Designing a nanobody against a YbaB/EbfC family protein

A glutamine projects from a helix of the target, a YbaB/EbfC DNA-binding family protein from Actinomycetes, and meets a cluster of aromatic side chains on the starting nanobody.

Target sequence: MRIEVEGSNPTADLESLRDWFAEVDELRGRVDEIQAPAGADKLGPLLEALSVAAGSGGVAAAVAASVIAWLRTRAGVVRVRVERPDGTKVSVDATSVRTLSPEAVRAQVEQLLSAIEPPR

Starting binder sequence: QVQLVESGGGLVQAGGSLRLSCAASGFTFSTVFMWWYRQAPGKEREWVAAISQDGSKTWYADSVKGRFTISRDNAKNTVYLQMNSLKPEDTAVYYCNVNDYFTTDGNGNYWGQGTQVTVSA

A model of the two together, with the target as the first chain:
Amino acid sequence: MRIEVEGSNPTADLESLRDWFAEVDELRGRVDEIQAPAGADKLGPLLEALSVAAGSGGVAAAVAASVIAWLRTRAGVVRVRVERPDGTKVSVDATSVRTLSPEAVRAQVEQLLSAIEPPR
Amino acid sequence: QVQLVESGGGLVQAGGSLRLSCAASGFTFSTVFMWWYRQAPGKEREWVAAISQDGSKTWYADSVKGRFTISRDNAKNTVYLQMNSLKPEDTAVYYCNVNDYFTTDGNGNYWGQGTQVTVSA
Repeated sequence: MRIEVEGSNPTADLESLRDWFAEVDELRGRVDEIQAPAGADKLGPLLEALSVAAGSGGVAAAVAASVIAWLRTRAGVVRVRVERPDGTKVSVDATSVRTLSPEAVRAQVEQLLSAIEPPR
Repeated sequence: QVQLVESGGGLVQAGGSLRLSCAASGFTFSTVFMWWYRQAPGKEREWVAAISQDGSKTWYADSVKGRFTISRDNAKNTVYLQMNSLKPEDTAVYYCNVNDYFTTDGNGNYWGQGTQVTVSA
């Protein structure tokens, strides 16, 4: 699956999300960086997206939990977009999850998981 | 255009019951979770309950567990909140909410206008 971040600082937020995923055991070795080619401005490649190897429900569950947890740490307007291998696009905004109680967070994780992992 | 319209609020005595309804339109109702929140005067809005797409899973705030029941009817595009054993602290404006993760152009987070529930001692 392909993961992007939208907002006022999309490259910095995506680097933060990459670093967040690196601390998740279930995602270890399953996250690749997708970088735009170096432009004429000599900034070098920009991190454009993350690719997560779609596998078992354990990976999708880890992505859902990690994305929700990461979004709760963001201030301001931040949105995570997930593109499934079939091209279906899923979006979740930090404002919808930021102030939730623990039980509500579990429900949001389940909703995101059901959106990024196709049934059967 | 997404619309959420709550109804069924009113004045009720402590120990009484109310059933709230939320009629939904403008999105594919059966593909999303539905949510209830409430906001008492002078307080931040707090989450109350959630229900999965087919109604097979439900979640509740600790303060309402055992008293409130969330349900849905996908044929009518409607989510319900059955509120039993009402207490004065349940007095609030009740909102239904959707997070439609499948929107292409932005935030899929929508709120109804709310329905007032007042529980007198």

With each chain numbered sequentially, rather than by an antibody scheme, that glutamine is Q111. Binder F33 and W35 in CDR1 and N99 and Y101 in CDR3 surround it, while Q53, K57 and W59 in CDR2 lie along the same helix. Binder Y101 and F102 also reach a neighboring target strand, where Y101 pairs its backbone with that of S91. All structures and binding effects described here, however plausible, are computed predictions rather than measurements.

1. The first round makes V32N, T103D and N109Q, and of the starting design and this variant, the better predicted binder is the variant. Binder Q109 rests against target S96, which the shorter asparagine only grazed, and the unchanged T104 settles onto target K89 and S91. Binder N32 begins to brush target Q111, while position 103 loses a faint contact with target S91. Closer CDR3 packing may explain the gain, though no mutation is isolated. The variant becomes the parent sequence, the best design so far and the basis for further mutations.

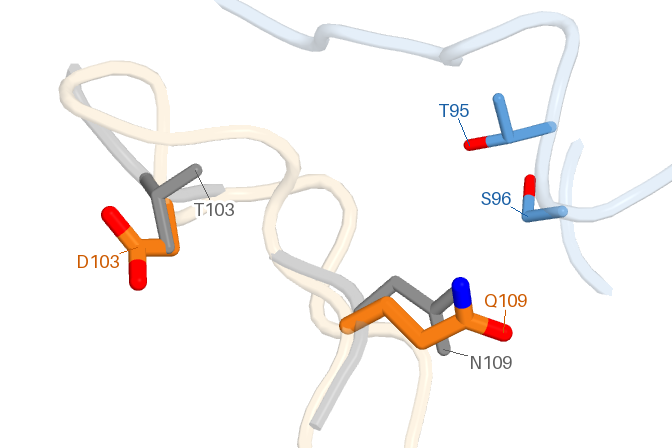
Binder mutations N109Q and T103D are shown with target T95 and S96, with old side chains in gray, new ones in orange and target residues in blue. Throughout, dashed lines are the polar contacts of just the one model drawn; the text goes by what most predictions agree on, which may be fewer bonds.

2. Q53N and Q109N, compared with the parent sequence, produce about equivalent predicted binding. Each keeps an amide but shortens its reach by one carbon. Binder residue 53 loses its hydrogen bond to target S114, and residue 109 again only grazes target S96. Neither contact appears decisive, so the parent sequence stays.

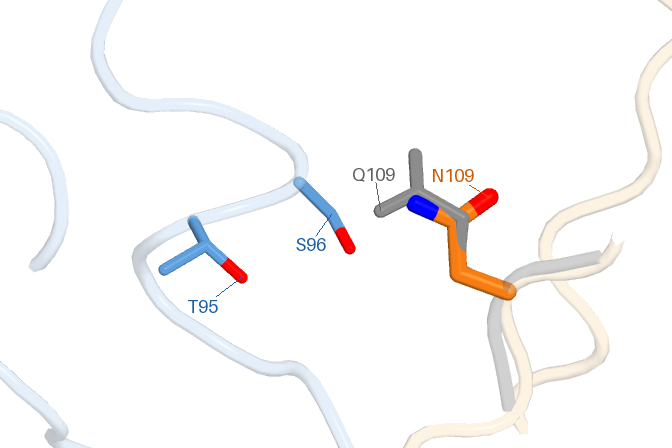
Binder Q109N is shown beside target T95 and S96.

3. The predicted verdict on N32G, Y101L and T104R is detrimental. Binder L101 keeps the backbone pairing but loses the tyrosine's hydrogen bond to target Q108 and its contact with A115. Binder T104 lay across target K89, V90 and S91 and made a backbone hydrogen bond to R81, whereas arginine merely brushes R81. Binder N107 also leaves target D93. A poorer fit along the strand is one likely cause.

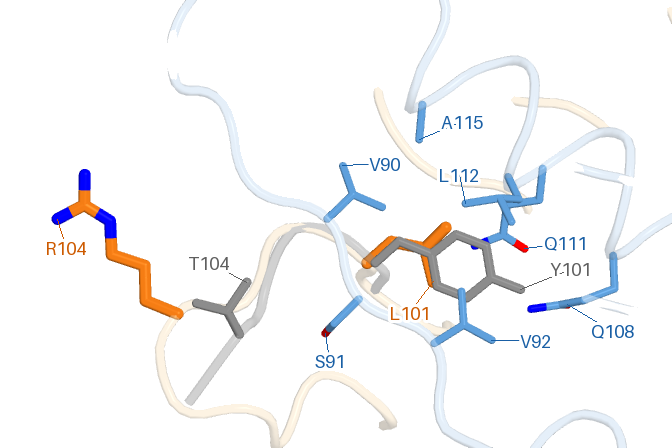
Binder Y101L and T104R are shown with target V90, S91, V92, Q108, Q111, L112 and A115.

4. S52N, Q53N and Q109N are predicted to leave binding about as it is. This repeats round 2 with an added mutation at binder position 52, where neither serine nor asparagine steadily touches the target. The contacts with target S114 and S96 fade again, and binder N107 lifts off target D93, at no evident cost. The parent sequence is retained.

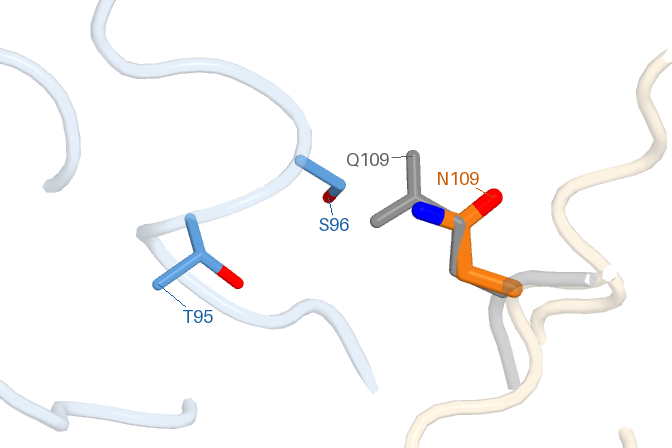
Binder Q109N is drawn with target T95 and S96.

5. The set W35S, F102V and T104F is predicted to underperform the parent sequence by a wide margin. Binder W35 covered target A107 and Q108 and hydrogen-bonded to Q111, but serine scarcely reaches Q108. Valine at 102 only skims the target patch of T88, V90 and A115 that phenylalanine covered, and binder F104 finds no steady partner. Losing two aromatic surfaces along with the threonine's strand contacts probably accounts for the large drop.

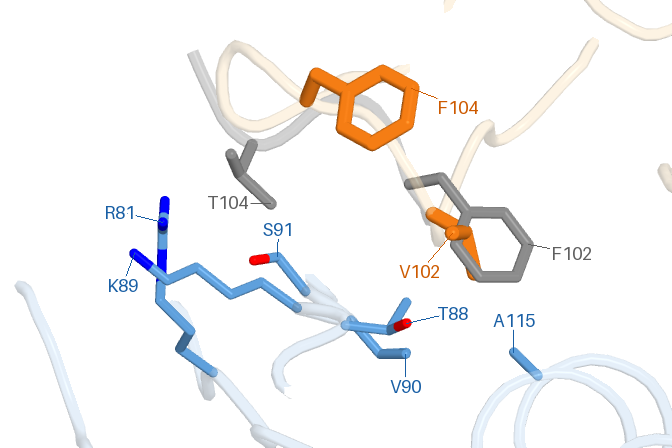
Binder F102V and T104F are shown with target R81, T88, K89, V90, S91 and A115.

6. Between the parent sequence and the variant with F33T and Y101I, the better predicted binder is the variant. Binder T33 keeps contact with target Q111 but releases E110. Binder I101 retains target V90, Q111, L112 and the S91 pairing, giving up V92, A115 and the bond to Q108. Binder N32 replaces W35 as a hydrogen-bond partner of target Q111, while K57 and W59 gain packing against target E110 and R106, respectively. The smaller, β-branched side chains may let their neighbors sit closer to the helix. Both mutations are carried forward.

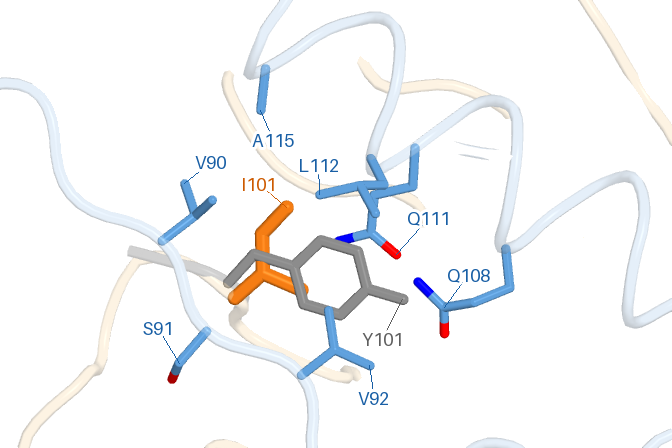
Binder Y101I is shown among target V90, S91, V92, Q108, Q111, L112 and A115.

7. T33Y, I101Y and D103S produce looser predicted binding than the parent sequence. The tyrosines recover the contacts that aromatic residues made here earlier, but binder N32, K57 and W59 surrender their gains from round 6. Position 103 loses only a glancing contact with target S91. The reversal suggests that a large side chain can touch more of the target while worsening the overall fit.

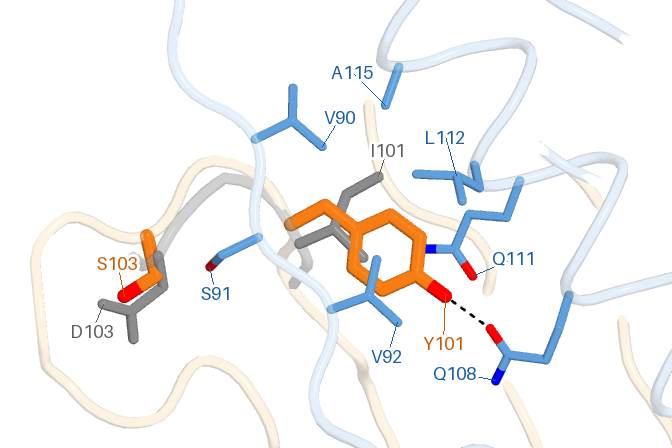
Binder I101Y and D103S are shown with target V90, S91, V92, Q108, Q111, L112 and A115.

8. For N99Y with D105N, the computed verdict is strongly detrimental. In the parent sequence, binder N99 hydrogen-bonds to target S96 and Q108 and makes a backbone bond to Q111, whereas D105 hardly meets target R79. The variant cannot be placed reliably on the target, so its contacts are unknown. A bulky ring in the asparagine's compact polar site is the likelier cause.

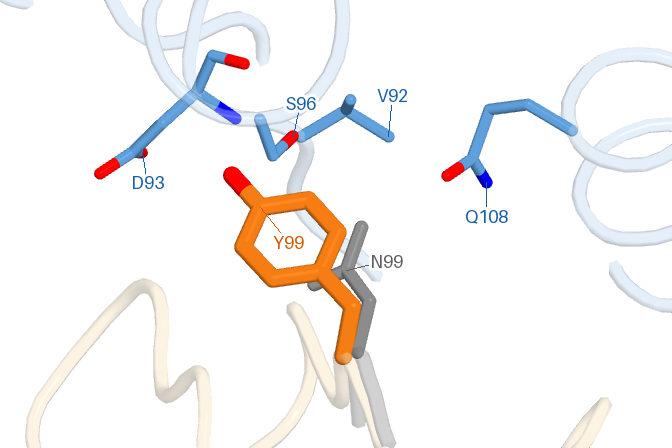
Binder N99Y, laid onto the earlier design's pose, is shown with target V92, D93, S96 and Q108.

9. Q53R and D54S are expected to leave binding essentially unchanged. Binder R53 trades the glutamine's hydrogen bond to target S114 for a light touch, and position 54 has no steady contact before or after. This part of CDR2 again looks tolerant, and neither mutation is kept.

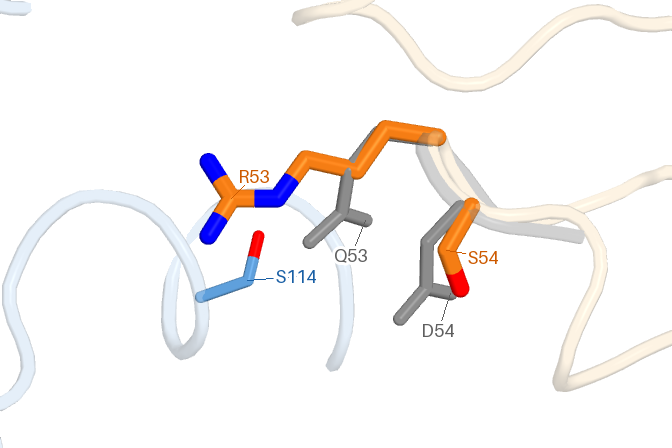
Binder Q53R and D54S are shown with target S114.

10. The set T31K, Q53R and G106R is predicted to outperform the parent sequence. This time binder R53 lies against target S114 and bonds to its backbone. Binder R106 keeps the glycine's backbone bond to target R79, and binder K31 makes no steady contact. Binder N107 gains a hydrogen bond to target T95, while I101 and F102 lose target L112 and T88, respectively. These mixed changes do not clearly explain the improvement, and Q53R brought none when paired with D54S. All three mutations enter the parent sequence.

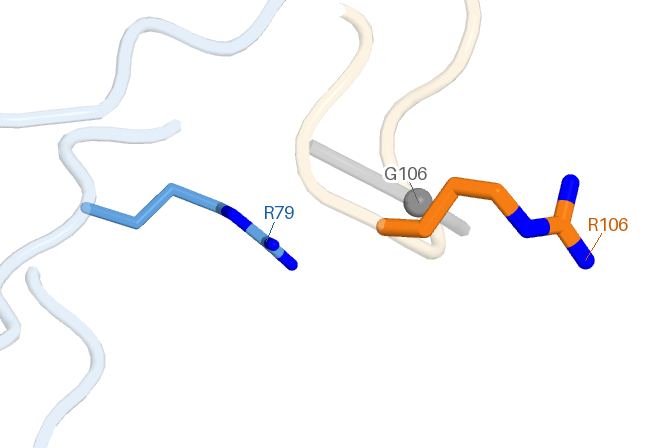
Binder G106R is shown beside target R79.

11. Of the parent sequence and the variant with N99S, F102D and T104E, the parent is by far the better predicted binder. No dependable complex emerges for the variant. Binder F102 had covered target V90 and A115, a nonpolar surface that should suit aspartate poorly because burying a charge is costly. The bonds of binder N99 and the strand contacts of T104 are also at risk, so the blame cannot be divided.

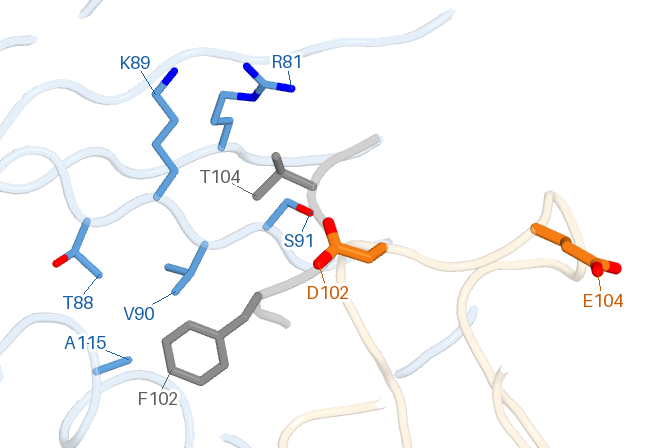
Binder T104E and F102D, laid onto the earlier design's pose, are shown with target R81, T88, K89, V90, S91 and A115.

12. N99G, I101A and R106F in the binder produce much looser predicted binding than the parent sequence. The variant's placement is uncertain, so the explanation rests on chemistry. Glycine removes the amide that bonded to target Q108, and alanine removes most of the side chain that met target V90 and Q111. Binder position 106 makes only a backbone bond and accepts both glycine and arginine, so it may matter less.

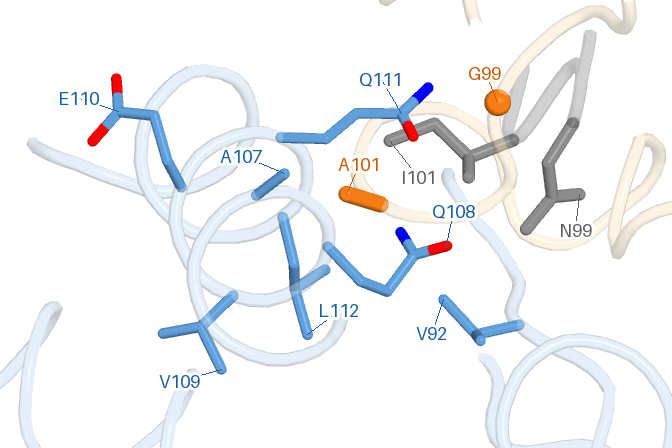
Binder I101A and N99G, laid onto the earlier design's pose, are shown with target V92 and A107 through L112.

13. The predicted verdict on N32Y, N99W and D105E is severely detrimental. Binder N32 and N99 both bonded to target Q111, while D105 only grazed target R79 and R81. With large rings replacing both asparagines, no convincing bound arrangement is found. Since variants with smaller and larger residues at 99 all fare badly, the site may need asparagine's particular size and polarity, although that position never changes alone.

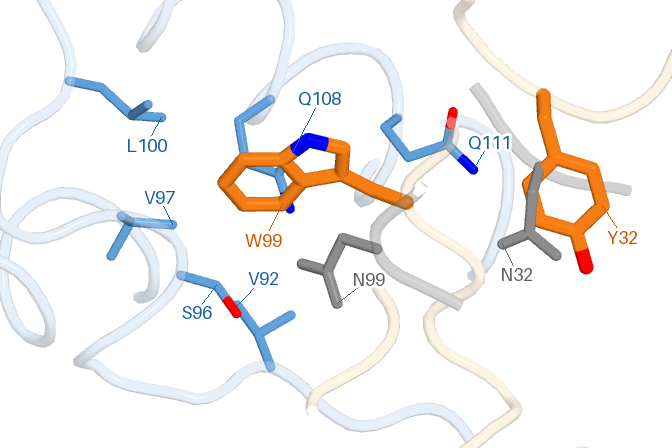
Binder N99W and N32Y are shown with target V92, S96, V97, L100, Q108 and Q111.

14. T33V, W59A and I101P are predicted to weaken binding greatly. The variant has no well-defined position on the target. Alanine removes the ring that spanned target E103, R106, A107 and E110. Proline lacks a backbone NH and could disrupt the pairing with target S91. Either seems more damaging than exchanging threonine for the similarly shaped valine.

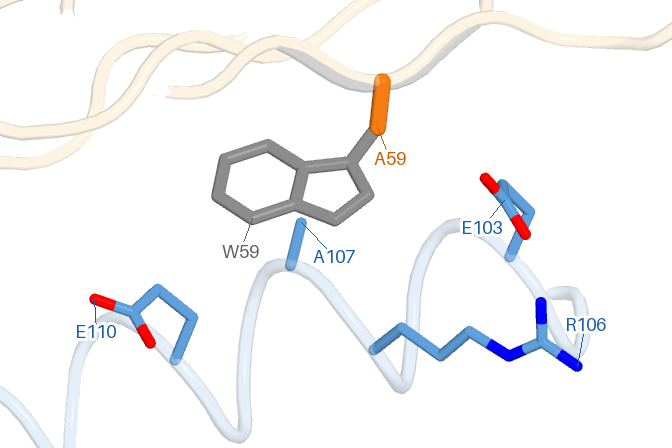
Binder W59A, laid onto the earlier design's pose, is shown with target E103, R106, A107 and E110.

15. The set I101L, D105K and N107R is predicted to underperform the parent sequence. Binder L101 adds contacts with target V92 and L112. However, binder R107 gives up the asparagine's packing against target D93 and its bond to T95, and binder Q109 loses a bond to target S96. Both new positive side chains also approach target R79, where repulsion may add to the cost.

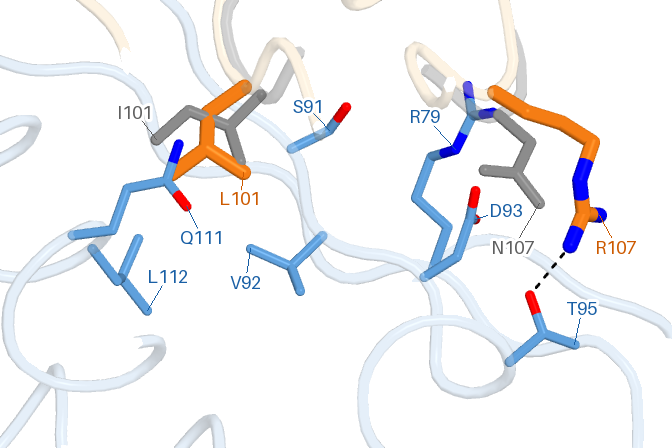
Binder I101L and N107R are shown with target R79, S91, V92, D93, T95, Q111 and L112.

The best design overall comes from round 10 and carries T31K, V32N, F33T, Q53R, Y101I, T103D, G106R and N109Q. It is predicted to bind far better than the starting nanobody, with a confidently modelled interface.

Final binder sequence: QVQLVESGGGLVQAGGSLRLSCAASGFTFSKNTMWWYRQAPGKEREWVAAISRDGSKTWYADSVKGRFTISRDNAKNTVYLQMNSLKPEDTAVYYCNVNDIFDTDRNGQYWGQGTQVTVSA

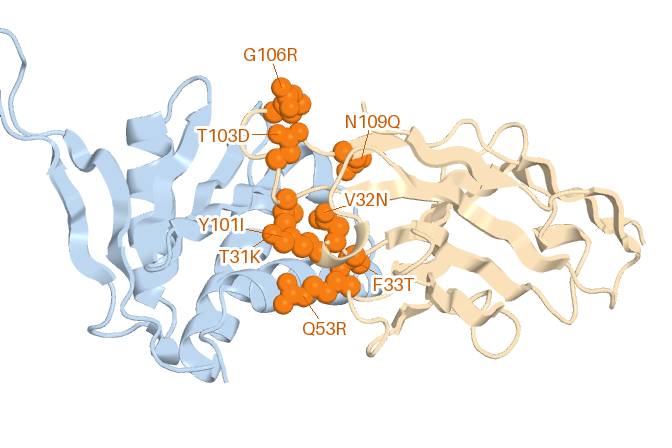
The final complex is shown with the target in pale blue, the binder in pale orange and side chains that differ from the start as orange spheres.

The predictions favor a binder that holds the target's helix and strand together. On the helix, they favor broad tryptophan surfaces at binder positions 35 and 59, supported by the untested W47 and the salt bridge from K57 to target E110. Around target Q108 and Q111, they favor compact polar binder residues: N32, T33 and especially N99.

Along the strand, they favor hydrophobic binder I101 and F102 over target V90, an intact backbone pairing with target S91, and modest polar side chains at binder T104 and N107. Binder positions 52 to 54 and 109 appear more forgiving. Because mutations always come in groups, these preferences are inferences. The changes to avoid, by the same predictions, are replacing N99, trimming the aromatic residues at 35, 59 or 102, placing proline at 101, and bringing charge to 102 or bulk or charge to 104.